# Substitutions in an antibody Fv designed against a MoaD family protein

Target, a MoaD family protein from a Nitrososphaeria archaeon: MGIRVKLYSRLKEIAGKDEIILNQVPRNVGELIESISRTFGEEFRKAVYQEERLRDNLMILVNGHSIKLLKGIETPLTEDDNVSIDVIDLVEIIGGG

Starting Fv: VH: QVQLQESGPGLVAPSQSLSITCTVSGFSLTSSLINWVRQPPGKGLEWLGMIFSRGGTAYNSALKSRLSISKDNSKSQVFLKMNSLHTDDTARYYCAREVSPGGLYWGQGTTLTVSS VL: DIVLTQSPASLSASVGETVTITCRASGNADGKLAWYQQKQGKSPQLLVYSASKLADGVPSRFSGSGSGTQYSLKINSLQPEDFGSYYCQHFYPDDITFGGGTKLEIK

Folding the sequences together gives this model.
Amino acid sequence: MGIRVKLYSRLKEIAGKDEIILNQVPRNVGELIESISRTFGEEFRKAVYQEERLRDNLMILVNGHSIKLLKGIETPLTEDDNVSIDVIDLVEIIGGG
Amino acid sequence: QVQLQESGPGLVAPSQSLSITCTVSGFSLTSSLINWVRQPPGKGLEWLGMIFSRGGTAYNSALKSRLSISKDNSKSQVFLKMNSLHTDDTARYYCAREVSPGGLYWGQGTTLTVSS
Amino acid sequence: DIVLTQSPASLSASVGETVTITCRASGNADGKLAWYQQKQGKSPQLLVYSASKLADGVPSRFSGSGSGTQYSLKINSLQPEDFGSYYCQHFYPDDITFGGGTKLEIK
């Protein structure tokens, strides 16, 4: 029971794992990211935040849906939700096409 | 210069509620995580819960139904409330700031005695 | 939930000795482990974080090591001020767990 979080690209490398299961359900995506960032330290925090705001090159999906199409960091979470967090570089996006 | 100071009622009867205030200085609650931990006399440390910089909370699952943590960023205060007290809740209560990955800097603590 | 088992529960040693305290995690703690010293009547003080990193101002006679499920705190050449209780602590994104403690007493 909880939230399943999948990490990709350099977030996976920084964390040293590709999946985290939270024991408690955060109220929203913003609180989820804060709790995970405390765990993996400054390198992770720098990868996801700039000046206390999430970086524009993050792709965060809740149950397959981008939070940019939902309520952003205020997107609510419920038990058994799946969240994926990826960092998308412009070169990677262009090259991956 | 970083300080955390707990203040509470000292003595409370069983079945009543506890309210403890952690007053902080030298840092901002808008960028810091605060934990609450207690220590019964002669025993070990027990984590109670935390409040994140954005206001979210997480609690010890065994105590979650009785705990509430909140804060007032403008007053630099964090509050711990615990309902339905038992004599087993007698302990020293600490607030602590996370100052490294998972590492804590502790206040001096305040003693709560739960007794008739 | 990860459970931390510290051993020994208590230990007697003389000034100048080297001691090791262990902390066993019930599952992979992934190096997310800290150590605290608590002297009688005082608050805990951070010694080690991230398994092996010394907190600011902590003497180099303290060292932490370990990975996975096995962690240790080593104190070289004990000083009179080192006697007290020691706790390991693991953290997860949304919780914190403490070991049961080790009381280090002067012999």
């Amino acid at each position: 029971m909880g939230i399943r979080v999948k990490l990709y690209s350099r977030l996976k490398e920084i964390a040293g794992k590709d999946e985290i299961i939270l024991n408690q359900v955060p109220r929203n995506v913003g609180e989820l990211i804060e709790s995970i960032s405390r765990t993996f330290g400054e390198e992770f925090r720098k990868a996801v935040y700039q000046e206390e705001r999430l970086r524009d090159n993050l792709m965060i999906l809740v149950n397959g849906h981008s939070i940019k199409l939902l309520k952003g960091i205020e997107t609510p979470l419920t038990e058994d939700d799946n969240v994926s967090i990826d960092v998308i570089d412009l070169v990677e996006i262009i090259g991956g096409g | 210069q970083v300080q955390l100071q707990e203040s509470g009622p000292g003595l409370v009867a069983p079945s009543q509620s506890l309210s403890i205030t952690c007053t902080v200085s030298g840092f901002s609650l808008t960028s810091s995580l605060i934990n609450w931990v207690r220590q019964p006399p002669g025993k070990g440390l027990e984590w109670l819960g935390m409040i994140f910089s954005r206001g979210g909370t997480a609690y010890n699952s065994a105590l979650k139904s009785r705990l509430s943590i909140s804060k007032d960023n403008s007053k630099s205060q964090v509050f711990l409330k615990m309902n339905s007290l038992h004599t087993d809740d007698t302990a020293r209560y600490y607030c602590a700031r996370e100052v490294s990955p998972g590492g804590l800097y502790w206040g001096q603590g305040t003693t709560l005695t739960v007794s008739s | 939930d990860i459970v931390l088992t510290q051993s020994p529960a208590s230990l007697s040693a003389s000034v100048g000795e080297t001691v090791t305290i262990t902390c066993r995690a019930s599952g992979n703690a992934d190096g997310k482990l800290a150590w605290y010293q608590q002297k009688q009547g005082k608050s805990p003080q951070l010694l080690v974080y991230s398994a092996s990193k010394l907190a600011d101002g902590v003497p180099s006679r303290f060292s932490g090591s370990g990975s996975g499920t096995q962690y240790s705190l080593k104190i070289n050449s004990l000083q009179p001020e080192d006697f007290g209780s020691y706790y390991c602590q693991h953290f997860y994104p949304d919780d914190i767990t403490f070991g049961g403690g080790t009381k280090l007493e002067i012999k």

The site centres on a target helix bearing E31, E34, S35, R38 and T39. Beside it lie K17, the strand residues I20 and I21, the loop L22–Q24, and a further loop bearing Y49 and E52. Target residues have no prefix, while H: and L: mark the binder's heavy and light chains, each numbered sequentially. All structures and effects come from computation, not experiment.

## H:M50L

H:M50, in CDR-H2, packs against R38. Replacing it with leucine lowers predicted affinity, and the starting design is kept. The variant has no reliable bound model, so its contacts are unknown. Flexible, unbranched methionine may fit along the arginine more easily than branched leucine.

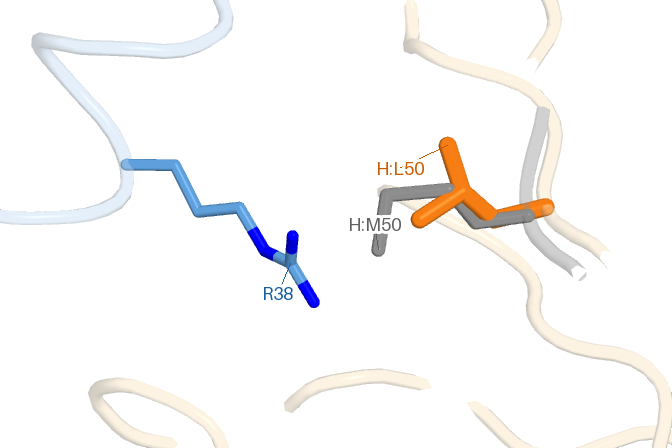
H:M50L beside R38, with the old side chain in gray, the new one in orange and target residues in blue. These views use one predicted model apiece and draw its polar contacts as dashes; some don't hold up in repeat predictions, and the text doesn't count them.

## H:R54E

H:R54, also in CDR-H2, hydrogen-bonds to E34 through its main chain and to the backbone of E52 through its side chain. The glutamate variant scores far below the starting design and is dropped. It too cannot be placed with confidence, but a negative charge near E34 and E52 is plausibly repelled.

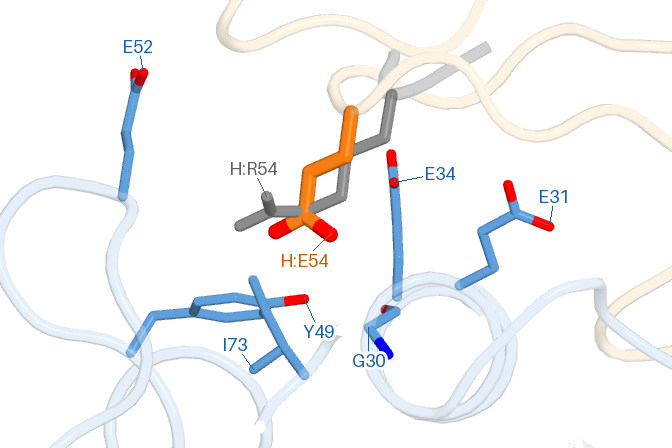
H:R54E with nearby target residues, including E31, E34, Y49 and E52.

## H:F52L

In the same loop, H:F52 lies against E34 and S35. Leucine here is predicted to boost binding, and the variant becomes the best design so far. H:L52 keeps both contacts, while the backbone of L:P93 gains a hydrogen bond to S35. The smaller hydrophobic side chain may let the helix settle more snugly against both chains.

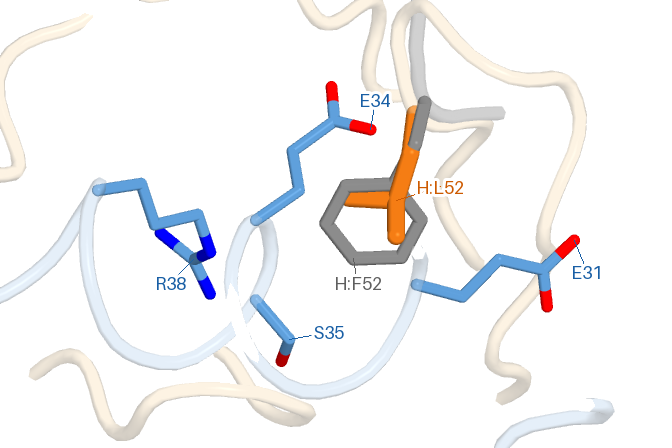
H:F52L with E31, E34, S35 and R38.

## H:L33Y

The CDR-H1 residue H:L33 packs against R38. With tyrosine, predicted affinity is higher, and the substitution is carried forward alongside H:F52L. H:Y33 reaches E34 as well as R38, and H:R54 now packs on E34, although the backbone bond from H:G56 to E31 disappears. The ring probably offers a broader surface for the arginine to rest on.

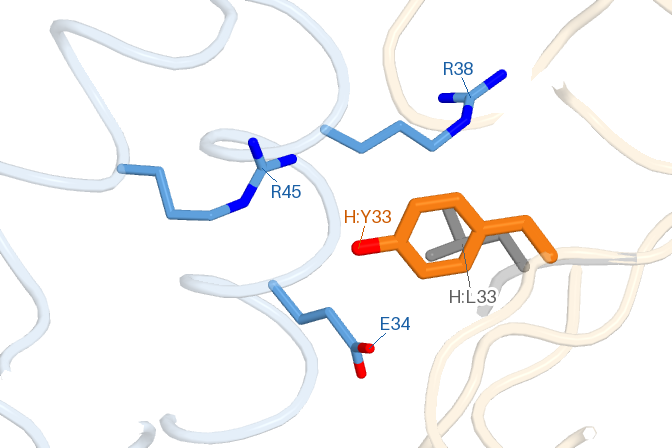
H:L33Y with E34, R38 and R45.

## L:P93Y

L:P93, in CDR-L3, nestles against L22, S35 and T39, and its backbone hydrogen-bonds to S35 and R38. Tyrosine is predicted to diminish binding greatly and is not kept. The ring reaches I20 and F40, but contact with S35 is lost, as are the bonds from L:Y92 to I21 and R38. A bulky residue without proline's backbone constraint seems to shift the loop.

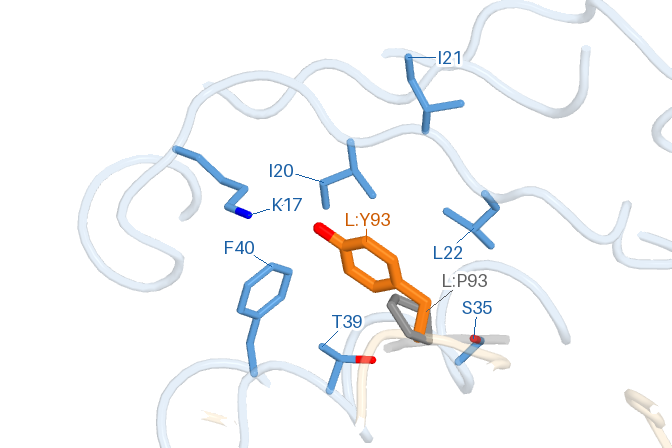
L:P93Y with surrounding target residues, including I20, L22, S35, T39 and F40.

## H:T57K

H:T57, in CDR-H2, only grazes Q24. The lysine variant scores about level with the best design so far, so threonine stays. H:K57 finds no stable partner, though H:R54 gains packing on Y49. This position probably lies too far out for the added charge to matter.

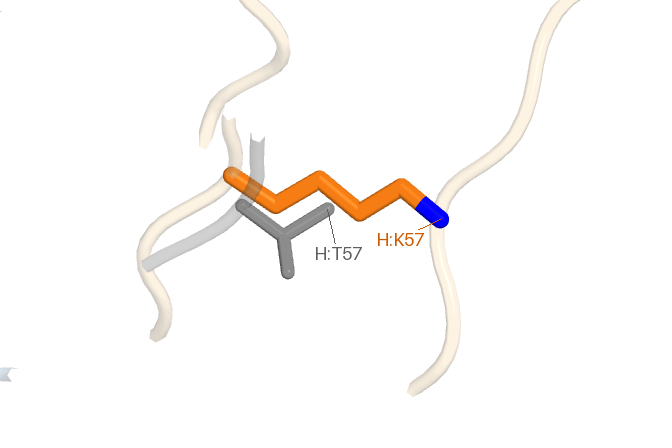
H:T57K, with no target residue near enough to be drawn.

## H:R54A

H:R54 now packs on E34, in addition to its bonds to E34 and the E52 backbone. Trimming it to alanine gives a lower predicted affinity, and arginine is retained. Only the main-chain bond to E34 survives. Taken with the glutamate result, this suggests that the long, positive side chain itself contributes in this acidic patch.

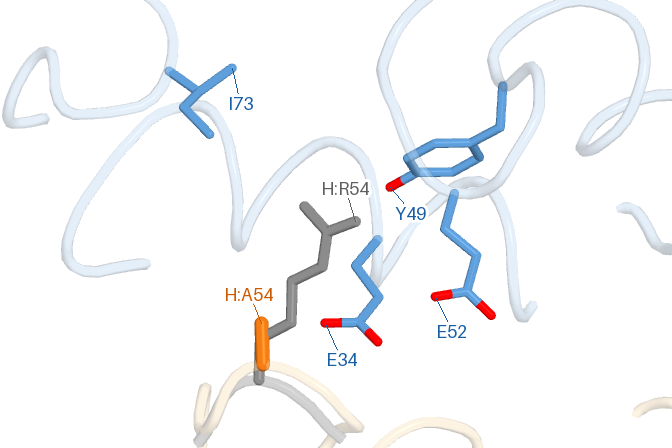
H:R54A with E34, Y49, E52 and I73.

## H:A58G

H:A58, in CDR-H2, makes marginal contact with Q24. Removing its methyl group puts the design far below the best so far, and alanine remains. Glycine still skims Q24, while H:Y33 gains a hydrogen bond to R45 and L:P93 stops packing on S35. These shifts hardly explain so large an effect; glycine may loosen the segment that positions H:Y59, whose backbone bonds to Q24.

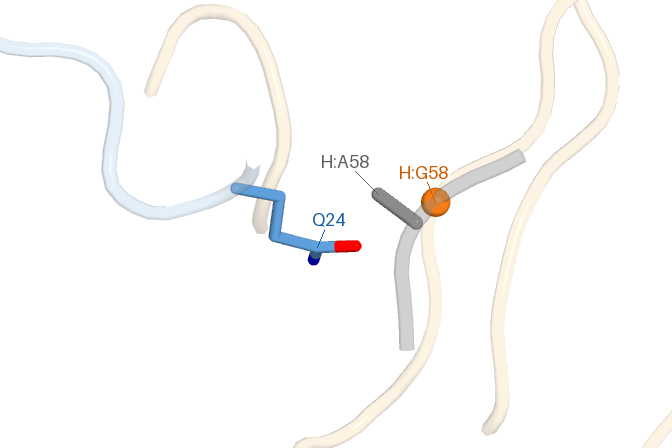
H:A58G beside Q24.

## L:F91E

At this stage the CDR-L3 residue L:F91 packs on T39. Glutamate is predicted to diminish binding and is discarded. Yet L:E91 packs on R38, forms a salt bridge with it and hydrogen-bonds to T39, so the contacts alone do not account for the result. Burying another carboxylate may cost more than it returns, since H:E98 already pairs with R38 in the starting design.

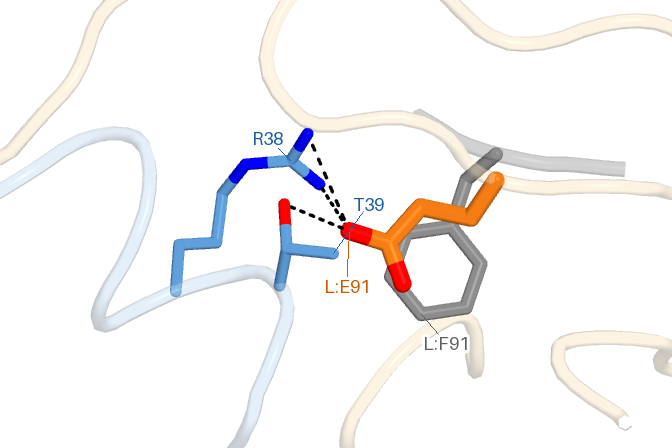
L:F91E with R38 and T39.

## L:P93G

Here L:P93, which packs on L22, S35 and T39, is reduced to glycine. Predicted affinity is much lower, and proline stays. L:G93 makes backbone bonds to R38 and T39 but no packing contacts. Despite some new contacts nearby, H:L52 leaves S35, L:Y92 loses its bond to R38, and L:D94 loses its bond to N23. With both a larger and a smaller residue scoring poorly, proline's compact, rigid ring appears to matter.

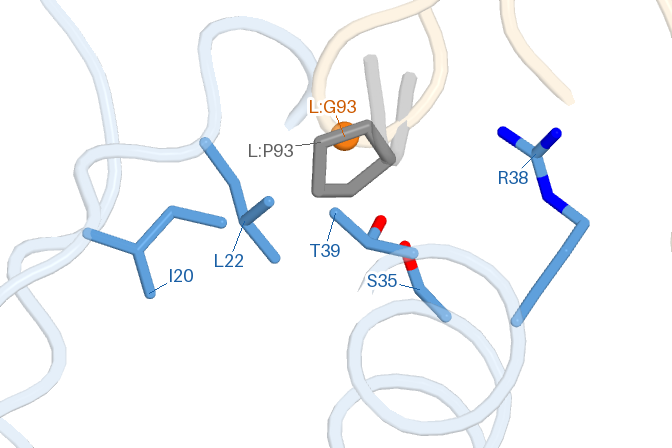
L:P93G with I20, L22, S35, R38 and T39.

## L:D94Y

L:D94, in CDR-L3, packs on L22 and Q24 and hydrogen-bonds to the backbone of N23 and Q24, with a further bond from its own main chain to Q24. The tyrosine variant scores far below the best design so far and is set aside. The ring touches L22, Q24, P26 and S35, but those hydrogen bonds vanish and L:P93 disengages from S35. Wider packing apparently cannot replace a short polar group matched to the target's backbone.

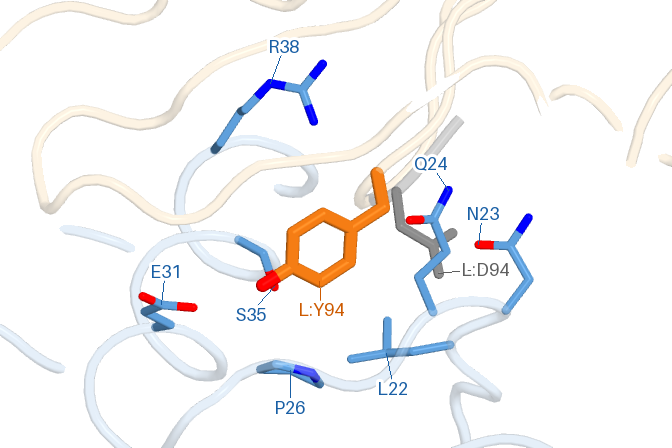
L:D94Y with nearby target residues, including L22, N23, Q24, P26 and S35.

## L:F91T

L:F91, resting on T39, is exchanged for the much smaller threonine. This is predicted to boost binding greatly, and it joins H:F52L and H:L33Y in the best design so far. L:T91 packs on R38 and hydrogen-bonds to it. Elsewhere, H:R54 packs on Y49, H:A58 packs on Q24, L:Y92 trades its bond to I21 for one to K17, and L:K32 stops packing on T39 and F40. A small, neutral hydroxyl group probably engages R38 without the burial cost of glutamate and lets the interface reseat.

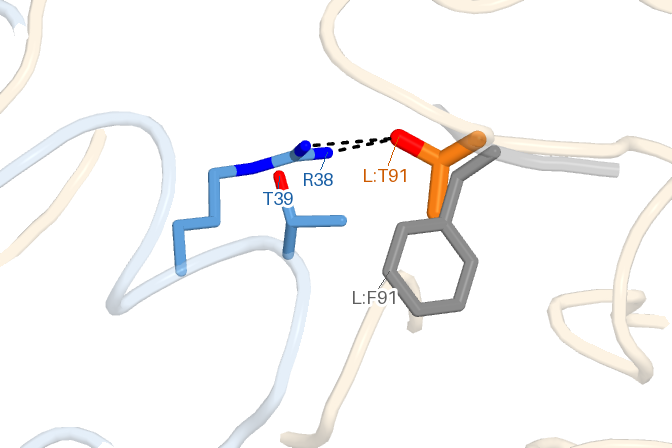
L:F91T with R38 and T39.

## L:T91V

Valine keeps the shape of L:T91 but swaps the hydroxyl that bonds to R38 for a methyl. Predicted affinity is lower, so threonine is retained. L:V91 only brushes R38 and T39, and several shifts of the previous step reverse: L:Y92 returns from K17 to I21, and H:A58 no longer packs on Q24. The comparison suggests that the hydroxyl matters as well as the small size.

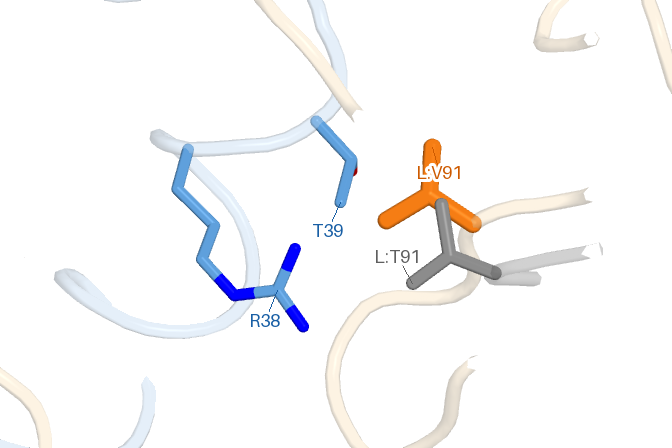
L:T91V with R38 and T39.

## H:S53N

H:S53, in CDR-H2, hydrogen-bonds to E34 through both its backbone and its hydroxyl. Asparagine scores below serine and is not adopted. Only the backbone bond persists; elsewhere, L:P93 gains packing on L22 and L:D95 loses it on N23. The longer amide probably cannot meet the carboxylate at the spacing that suits serine.

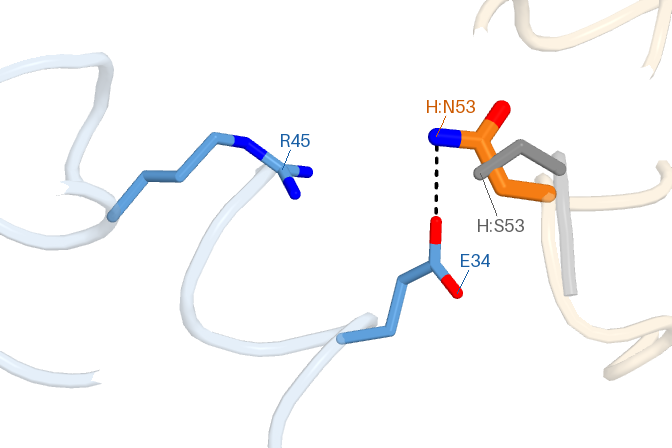
H:S53N with E34 and R45.

## L:Y92N

L:Y92, in CDR-L3, hydrogen-bonds to K17 and packs on I20 and T39. A change to asparagine is predicted to diminish binding, and tyrosine is kept. L:N92 makes only a backbone bond to R38. L:K32 returns to T39 and F40, while the backbone bond of L:P93 moves from T39 to S35. Asparagine is likely too short to reach K17 and too small to cover I20.

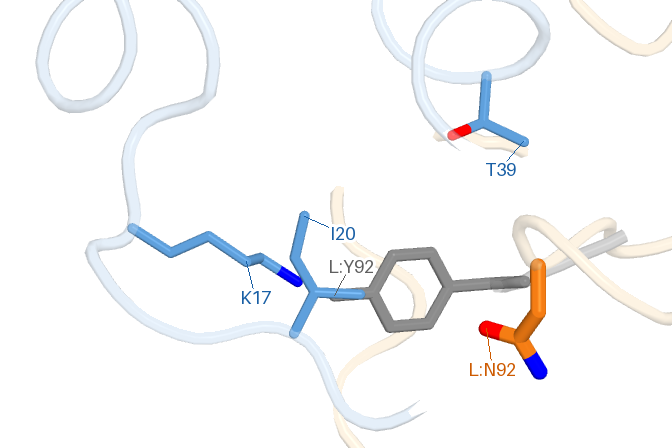
L:Y92N with K17, I20 and T39.

## L:D95P

The CDR-L3 residue L:D95 packs on N23 and hydrogen-bonds to it. With proline, predicted affinity is far lower, and aspartate remains. No dependable bound structure emerges. Proline cannot make the side-chain bond and may also distort the loop, but the two effects cannot be separated here.

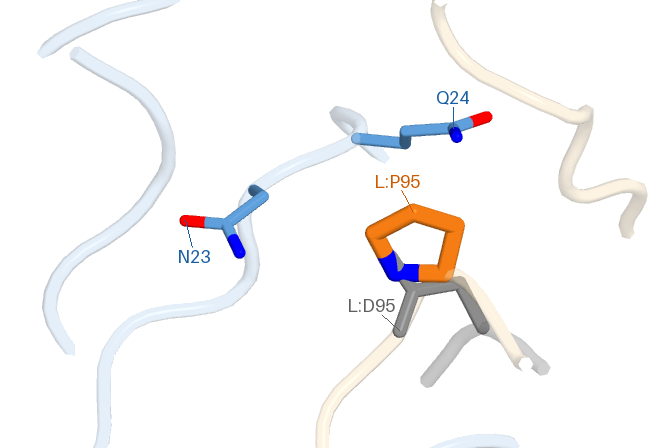
L:D95P with N23 and Q24.

## L:K32S

L:K32, in CDR-L1, now makes only glancing contact with T39. The serine variant scores below the best design so far, and lysine stays. L:S32 has no lasting target contact. L:Y92 shifts from K17 and T39 toward I21 and R38, and H:A58 loses its packing on Q24. The lysine may therefore act indirectly, by helping to position L:Y92.

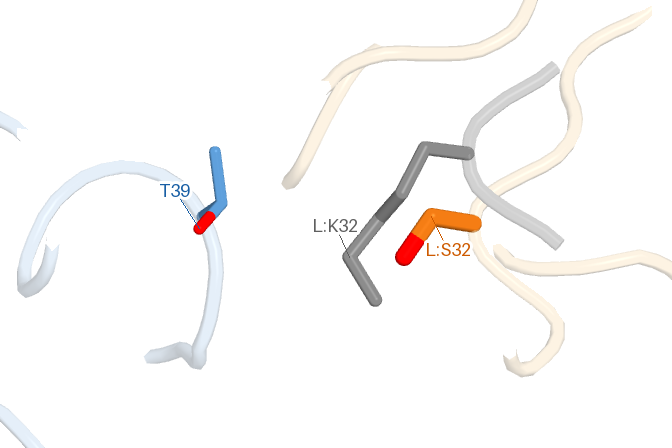
L:K32S beside T39.

## The resulting design

The best design overall carries H:L33Y, H:F52L and L:F91T. It scores far above the starting Fv, and its interface is predicted with confidence.

Final Fv: VH: QVQLQESGPGLVAPSQSLSITCTVSGFSLTSSYINWVRQPPGKGLEWLGMILSRGGTAYNSALKSRLSISKDNSKSQVFLKMNSLHTDDTARYYCAREVSPGGLYWGQGTTLTVSS VL: DIVLTQSPASLSASVGETVTITCRASGNADGKLAWYQQKQGKSPQLLVYSASKLADGVPSRFSGSGSGTQYSLKINSLQPEDFGSYYCQHTYPDDITFGGGTKLEIK

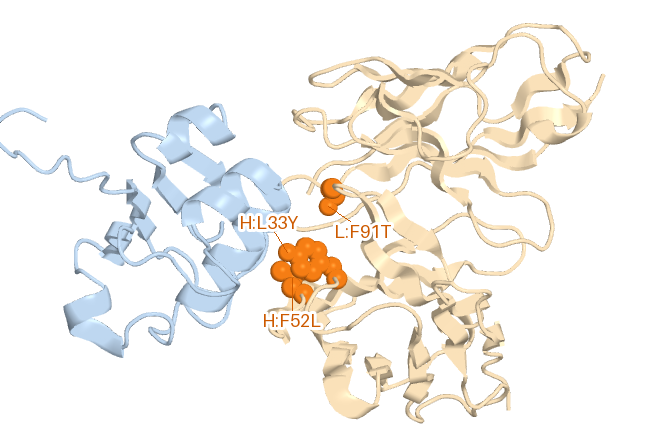
The whole final complex, with the target in pale blue, the binder in pale orange and the side chains that differ from the start as orange spheres.

## What the predictions favor

R38 is the hub of the modelled interface. The predictions favor surrounding it with an aromatic ring at H:33, flexible methionine at H:50 and a small, neutral hydrogen-bonding residue, threonine, at L:91. H:E98 supplies a salt bridge, though it was never varied. Along E34 and S35, the preferred residues are leucine rather than phenylalanine at H:52, serine at H:53, and arginine at H:54, which extends to Y49 and E52.

On the strand and its adjoining loop, the predictions favor tyrosine at L:92 to span K17, I20 and T39, rigid proline at L:93, and aspartates at L:94 and L:95 for hydrogen bonds to N23 and Q24. A salt bridge from L:D30 to K17 is also modelled but untested. H:A58 and L:K32 are worth keeping despite their modest contacts, whereas H:57 tolerates lysine without gain.

The predictions disfavor an acid at H:54 or L:91, glycine at H:58 or L:93, proline at L:95, and bulky rings at L:93 or L:94. Added packing or a new salt bridge does not ensure higher predicted affinity, particularly when it disturbs the hydrogen bonds already in place.